Antibody substitutions against a DUF2185 domain-containing protein

An isoleucine on a beta strand offers both a branched hydrophobic side chain and a backbone open to hydrogen bonding at this site on a bacterial DUF2185 domain-containing protein. The binder is an antibody Fv, numbered sequentially along each chain. All structures and binding effects described here are computed predictions, not laboratory measurements.

Target: MLRRVTKLNSERRKDDSWPFRDPPEVAVFISKKILSGEEWIYCVTHDADDGAWQFHPASGFISEDDVSIVSLRTVYQLDPSIESLVDLPLGHMAWRETQRNSWEIQKNET

Starting design: VH: DVQLQESGPSLVKPSQTLSLTCSVTGDSITSQIWSWIRKFPGNRLEYMGYVFNRRFSGYNPSLKSRISITRDTSKNQYYLDLNSVTTEDTATYYCANAFPFYWGQGTLVTVSA VL: DIVLTQSPATLSVTPGNSVSLSCRASQSVLEGLHWYQQKSHESPRLLIKYASELNSGIPSRFSGSGSGTDFTLSINSVETEDFGMYFCQQNLHSPYTFGGGTKLEIK

Structure prediction before any mutation:
């Protein structure tokens, strides 16, 4: 299970400017295509089973051939708009039709 | 205060499988992504790969299908298996977290006839 | 694979002097570049993470700078315990890769 910083109150960012309850150095899964700039973050999942964050391109959910691991800090630096998802619950996903659209949140069917 | 400790043989014959264990204390093995790194004679470091769960494991393409990294959550251990070793696999082997910011002490494995 | 080229390969210095070690990436790694020290018979010790962030417990005489492809580790007033190997490492692009190292030795 990926470790996260447990902060029950996320209404305000802390003095260190880190917005997530998870520590900045938690490992997350992301598409190689997003890291290269070929695609953008279309969908974010926050897995119920292990607490993992996953960042998927519009071309589909990441597969073993497309996955990389990086820190959450790296993803935040790459796309600060994920700050809107600091409260995304376990077992939920967020998606958007374009990079400029607001996120739509949905509970994952398990 | 997470601690990582490698264990296994120090001498392996060519063509055999190198098998190492990493024991993790001070944290649950499920709390992070864990990896293996090796350092060859001459100070070259190679990130070998990582293990997480059955969906995601990542191996260095240079090791192709020779490598397997697995875990046992009941023992809080993870493992390296490297098949068909040659003398070029002689190295100090380290377990570590994913990035790899935390390292074990390392164990020297010599591949020799 | 991202190639990290460290220079110089060996750096001889008198204790008390300051040095800079270079790491150049074959393509941008943004700020996903980290510095390690390794002394004989020890595991690597993280010094600097994310190009410039000093790791907890590391003396302030160590500092890092750079982004993208060109990175520098600086050691102000080198002390005798600082001699050893220094490696840069990137963790932005798989597979993660290390530089070939710079040996810091007494002049």
């Amino acid at each position: 299970m990926l470790r996260r910083v447990t902060k029950l109150n996320s209404e305000r960012r802390k003095d260190d400017s880190w917005p997530f309850r998870d520590p900045p150095e938690v490992a997350v899964f992301i598409s190689k295509k997003i890291l290269s700039g070929e695609e953008w973050i279309y969908c974010v999942t926050h897995d119920a089973d292990d607490g993992a964050w996953q960042f998927h391109p519009a071309s589909g959910f990441i597969s073993e051939d497309d996955v990389s691991i990086v820190s959450l800090r790296t993803v935040y630096q790459l796309d600060p708009s994920i700050e809107s998802l600091v409260d995304l619950p376990l077992g939920h996903m967020a998606w958007r039709e374009t990079q400029r659209n607001s996120w739509e949140i949905q509970k994952n069917e398990t | 205060d997470v601690q990582l400790q490698e264990s296994g043989p120090s001498l392996v014959k060519p063509s055999q499988t190198l098998s190492l264990t990493c024991s993790v204390t001070g944290d649950s093995i499920t709390s992070q992504i864990w990896s293996w790194i090796r350092k060859f004679p001459g100070n070259r470091l190679e990130y070998m790969g990582y293990v997480f769960n059955r969906r995601f494991s990542g191996y260095n393409p240079s090791l192709k299908s020779r490598i397997s990294i697995t875990r046992d959550t009941s023992k809080n251990q993870y493992y390296l298996d490297l098949n068909s070793v040659t003398t070029e696999d002689t190295a100090t082997y380290y377990c570590a977290n994913a990035f790899p910011f935390y390292w074990g002490q390392g164990t020297l494995v010599t591949v020799s006839a | 694979d991202i190639v990290l080229t460290q220079s110089p390969a060996t750096l001889s210095v008198t204790p008390g002097n300051s040095v800079s070690l270079s790491c150049r990436a074959s393509q941008s790694v943004l700020e996903g570049l980290h510095w390690y020290q390794q002394k004989s018979h020890e595991s690597p010790r993280l010094l600097i993470k994310y190009a410039s962030e000093l790791n907890s417990g590391i003396p302030s005489r160590f500092s890092g700078s750079g982004s993208g492809t060109d990175f520098t580790l600086s050691i102000n007033s080198v002390e005798t315990e600082d001699f050893g190997m220094y490696f840069c490492q990137q963790n932005l692009h798989s597979p993660y890769t290390f530089g070939g190292g710079t040996k810091l030795e007494i002049k």

Heavy-chain Phe101, in CDR-H3, only grazes target Glu25. What happens with leucine in its place? The variant is disfavored by the calculation and set aside. It has no reliable modelled pose, so contacts cannot explain the result.

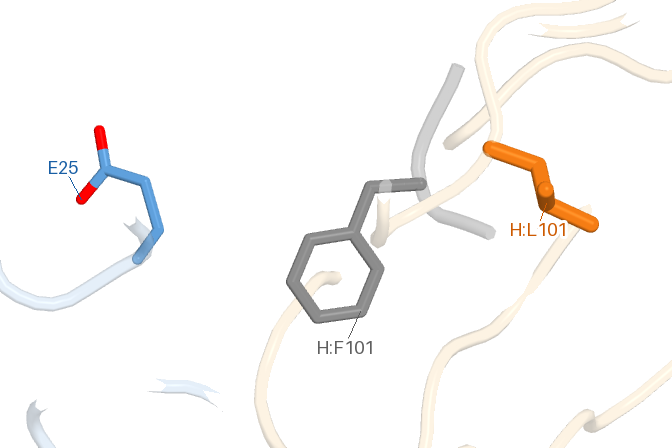
Leucine (orange) in place of heavy-chain Phe101 (gray), with target Glu25 (blue). Only one of the repeated predictions is pictured each time, with dashes for its possible hydrogen bonds; some don't hold up in repeat predictions, and the text doesn't count them.

What about threonine in place of light-chain Ser94, a CDR-L3 residue in faint contact with target Lys32 and Ser68? This is predicted to stabilize the complex greatly and becomes the working design. The pose shifts, and Thr94 hydrogen-bonds through its backbone to target Lys32 and Ser68, bonds to the Val67 backbone and rests against Ile69. Its branched side chain may steady the loop along the target strand.

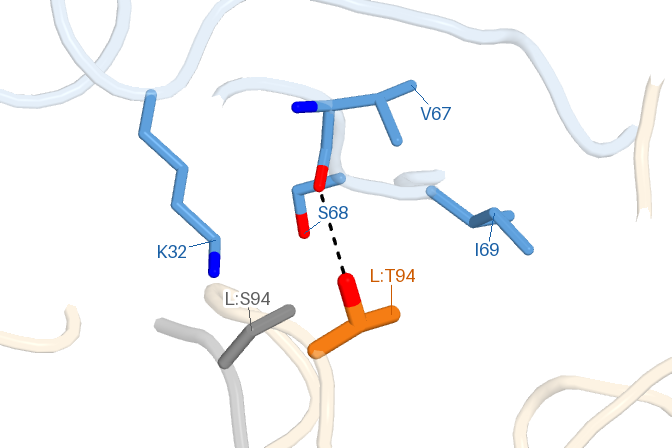
Threonine in place of light-chain Ser94, with target Lys32, Val67, Ser68 and Ile69.

Light-chain Leu92 touches target Leu35 and makes a backbone hydrogen bond to Ser68, while light-chain His93 meets target Lys32. How do phenylalanine at 92 and valine at 93 fare? The pair is favored by the calculation and carried forward. Phe92 gives up that bond but spans target Leu35 and Thr74, Val93 covers Lys32 and Leu35, and light-chain Thr94 gains a bond to target Ser68. Better nonpolar coverage of these helical residues is a likely reason, though neither substitution can be credited alone.

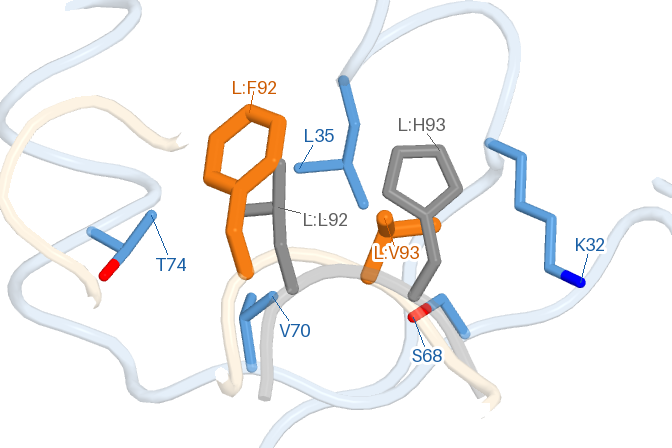
Phenylalanine and valine in place of light-chain Leu92 and His93, with target Lys32, Leu35, Ser68 and Thr74.

Heavy-chain Phe99, in CDR-H3, lies against target Glu25, Ala27, Val70 and Ser71. What follows from leucine there, with asparagine in place of heavy-chain Phe101 near Glu25? The variant is far inferior by the score. Leu99 reaches only Glu25, and Asn101 makes no lasting contact. The ring at 99 probably fills space that leucine cannot, although the change at 101 may share the blame.

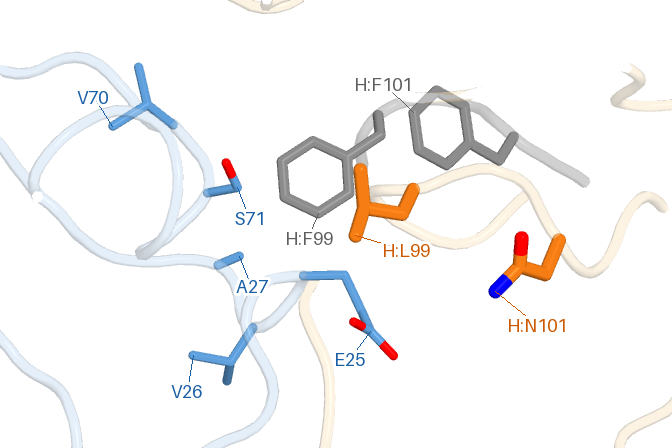
Leucine and asparagine in place of heavy-chain Phe99 and Phe101, with target Glu25, Ala27, Val70 and Ser71.

Heavy-chain Phe56, in CDR-H2, contacts target Phe29 and Gln54. What if it becomes isoleucine while light-chain Phe92 (on target Leu35 and Thr74) and Thr94 (bonded to target Lys32 and Ser68) revert to leucine and serine? The combination is predicted to be strongly deleterious. In a shifted pose, Ile56 loses target Gln54, Leu92 loses Thr74 and Ser94 loses Ser68. Undoing earlier CDR-L3 gains plausibly outweighs a new salt bridge from heavy-chain Arg55 to target Asp49.

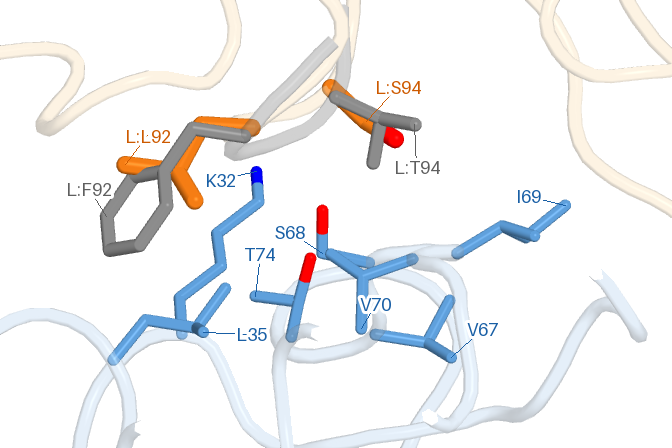
Leucine and serine in place of light-chain Phe92 and Thr94, with target Lys32, Leu35, Ser68 and Thr74.

Light-chain Leu30, in CDR-L1, leans on target Leu78. How does serine there perform, together with leucine in place of light-chain Phe92, the partner of target Leu35 and Thr74? These substitutions are predicted to destabilize the complex. Ser30 has no steady partner, and Leu92 regains the backbone bond to target Ser68 but misses Thr74. Reduced hydrophobic contact with the helices may be responsible.

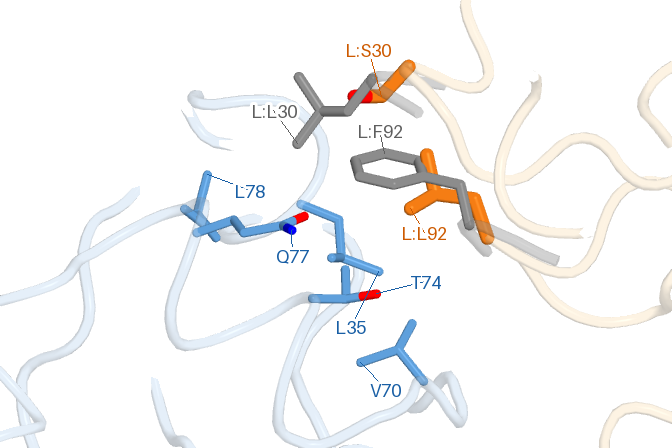
Serine and leucine in place of light-chain Leu30 and Phe92, with target Leu35, Thr74, Gln77 and Leu78.

What is the effect of valine in place of heavy-chain Ile33, which touches target Ala27, Phe29 and Ile69 from CDR-H1? It is predicted to be neutral, and the working design keeps isoleucine. Valine retains only Ala27, suggesting that the other contacts from this position contribute little.

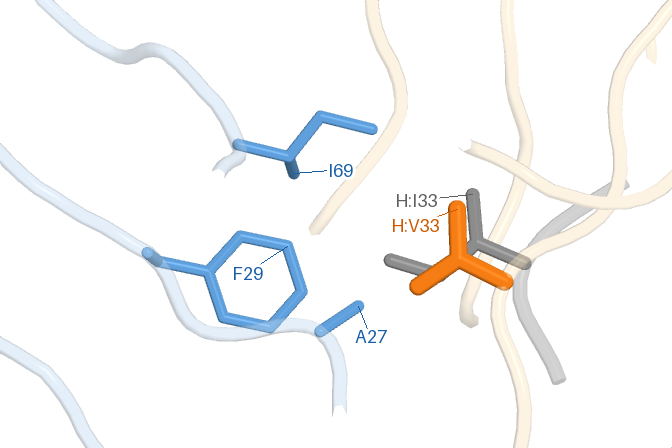
Valine in place of heavy-chain Ile33, with target Ala27, Phe29 and Ile69.

How does glycine do in place of heavy-chain Phe101, with its glancing contact to target Glu25? It is strongly disfavored by the calculation. No dependable pose emerges to explain why. Since every replacement tried here accompanies a setback, the ring may support CDR-H3 or the pairing of the antibody chains.

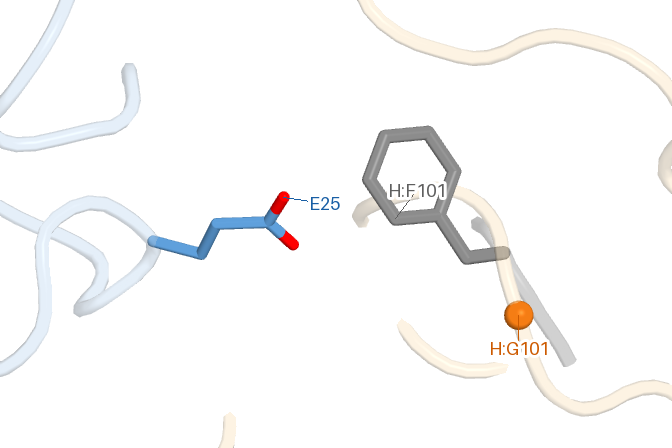
Glycine in place of heavy-chain Phe101, laid onto the working design's pose, with target Glu25.

Light-chain Glu53, in CDR-L2, forms a salt bridge with target Arg73 but sits near the like-charged Glu25. What results from lysine there, plus glutamate in place of light-chain Thr94, which bonds to target Lys32 and Ser68? A large destabilization of the complex is predicted. Lys53 lies near the positive target residues Arg13 and Arg73, while Glu94 bonds to Ser68 and the Ile69 backbone but loses Lys32. Charge repulsion and a disturbed CDR-L3 could both contribute.

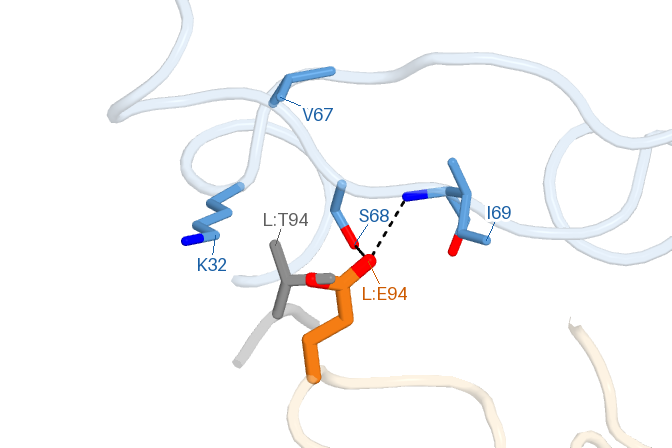
Glutamate in place of light-chain Thr94, with target Lys32, Val67, Ser68 and Ile69.

Light-chain Glu31, in CDR-L1, just brushes target Gln77. What does leucine do there? By the score it is about level with the working design, and it is not adopted. Leucine also only brushes Gln77, so this position seems peripheral.

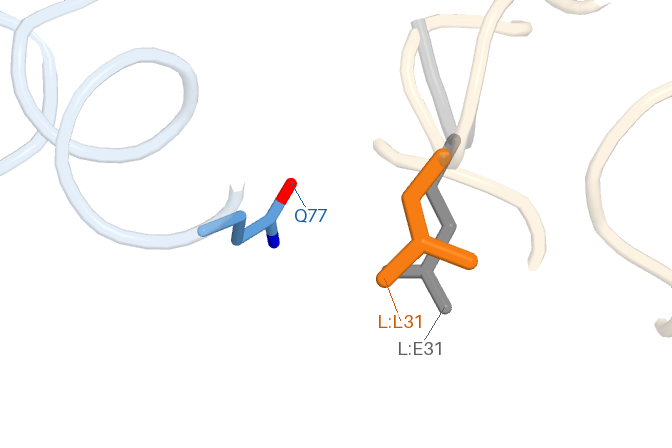
Leucine in place of light-chain Glu31, with target Gln77.

Heavy-chain Gln32 and light-chain Gly32, each in its chain's first CDR, lack steady target contacts. What if they become arginine and aspartate, respectively, with valine in place of heavy-chain Ile33 over target Ala27, Phe29 and Ile69? The set is predicted to be beneficial and becomes the working design. Light-chain Asp32 lies against target Thr74 and hydrogen-bonds to it. Heavy-chain Val33 keeps target Ala27 and Phe29, Arg32 finds no partner, and Phe56 now also reaches target Phe61 and Val67. Aspartate pairing with the threonine hydroxyl is a plausible cause, but no variant isolates it.

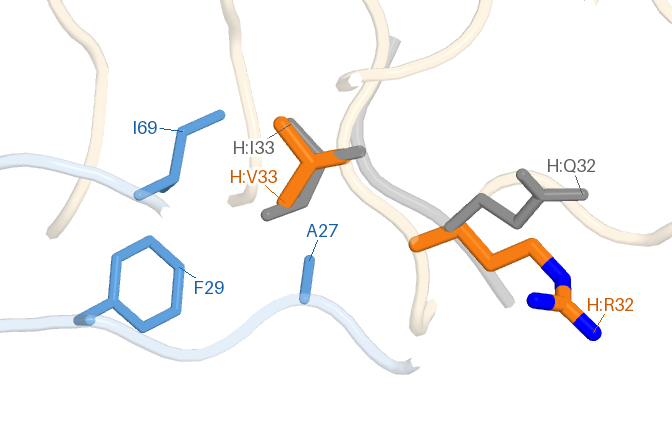
Arginine and valine in place of heavy-chain Gln32 and Ile33, with target Ala27, Phe29 and Ile69.

Heavy-chain Ser31, in CDR-H1, skims target Asp50, and light-chain Lys49, in the framework, forms a salt bridge with target Glu25. How does tyrosine at both positions fare? By the score, the variant is markedly inferior. Tyr31 settles against Asp50, but Tyr49 makes no stable contact, and the pose shifts. Losing the positive partner for Glu25 probably matters, although the two effects are not separated.

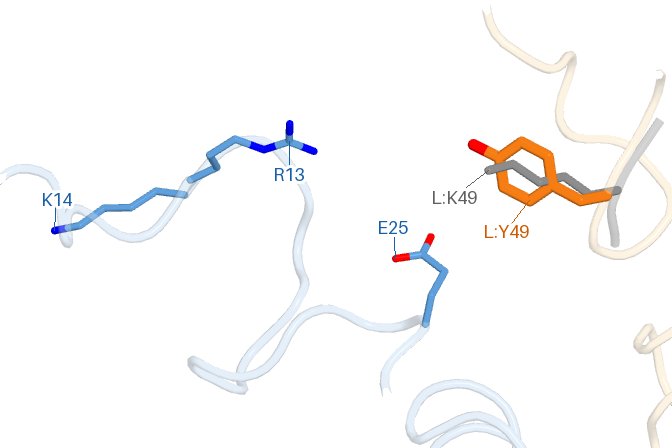
Tyrosine in place of light-chain Lys49, with target Arg13, Lys14 and Glu25.

In CDR-L3, light-chain Asn91 lightly touches target Ile69 and Val70, while light-chain Tyr96 rests on Ile69 and bonds to its backbone. What comes of threonine at 91 and phenylalanine at 96? The calculation neither favors nor disfavors the pair, so the working design stands. Thr91 stays marginal, and Phe96 keeps the ring contact without the hydrogen bond, implying that the hydroxyl is dispensable.

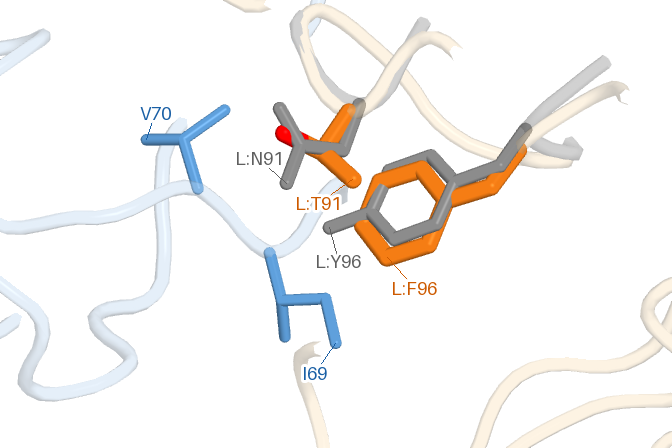
Threonine and phenylalanine in place of light-chain Asn91 and Tyr96, with target Ile69 and Val70.

Heavy-chain Asn53, in CDR-H2, hydrogen-bonds to target Asp50. What happens with glutamine there, valine in place of light-chain Phe92 (on target Leu35 and Thr74) and asparagine in place of light-chain Thr94 (bonded to target Lys32 and Ser68)? Together they are predicted to destabilize the complex severely. The pose moves, and although Gln53 still bonds to Asp50, Val92 misses Thr74 and Asn94 has no steady contact. The weakened CDR-L3 contacts seem the likelier cause.

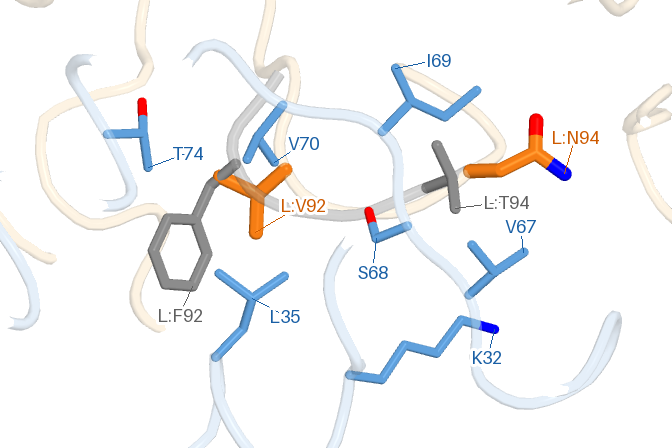
Valine and asparagine in place of light-chain Phe92 and Thr94, with target Lys32, Leu35, Ser68 and Thr74.

Heavy-chain Phe56 now contacts target Phe29, Gln54, Phe61 and Val67. What about asparagine there, with threonine and phenylalanine again in place of light-chain Asn91 and Tyr96 beside target Ile69? The variant is predicted to be neutral and is not kept. Asn56 touches only Phe29, Thr91 grazes Val70, and Phe96 stays on Ile69. Despite its broad reach, the ring at 56 appears to add little.

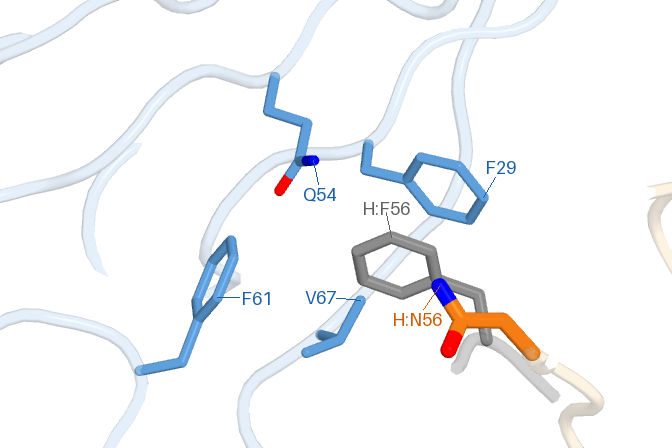
Asparagine in place of heavy-chain Phe56, with target Phe29, Gln54, Phe61 and Val67.

The best design overall carries heavy-chain Arg32 and Val33 with light-chain Asp32, Phe92, Val93 and Thr94. It is far superior to the start by the score, and its interface is predicted with confidence.

Final design: VH: DVQLQESGPSLVKPSQTLSLTCSVTGDSITSRVWSWIRKFPGNRLEYMGYVFNRRFSGYNPSLKSRISITRDTSKNQYYLDLNSVTTEDTATYYCANAFPFYWGQGTLVTVSA VL: DIVLTQSPATLSVTPGNSVSLSCRASQSVLEDLHWYQQKSHESPRLLIKYASELNSGIPSRFSGSGSGTDFTLSINSVETEDFGMYFCQQNFVTPYTFGGGTKLEIK

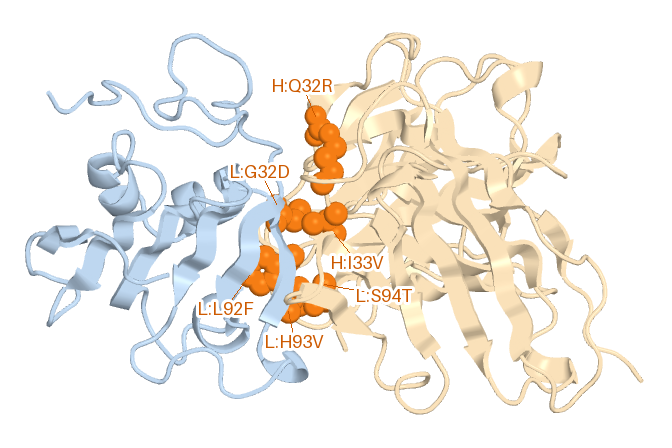
The final complex, with the target pale blue, the binder pale orange and side chains that differ from the start as orange spheres.

Against this target, the predictions favor a CDR-L3 fitted closely to the strand from Val67 to Ile69 and the nearby helices. Threonine at light-chain 94 has the clearest support. Evidence from combined substitutions points to light-chain Phe92 and Val93 over target Leu35, light-chain Asp32 beside target Thr74, and hydrophobic light-chain Leu30 against target Leu78.

The predictions also favor keeping the rings of heavy-chain Phe99 and Phe101, along with the salt bridges from light-chain Lys49 and Glu53 to target Glu25 and Arg73. Heavy-chain 33 and 56 and light-chain 31, 91 and 96 tolerate the substitutions tried. The changes to avoid, as modelled, are shrinking the CDR-H3 aromatics or light-chain Phe92, replacing light-chain Thr94, and removing or reversing those paired charges.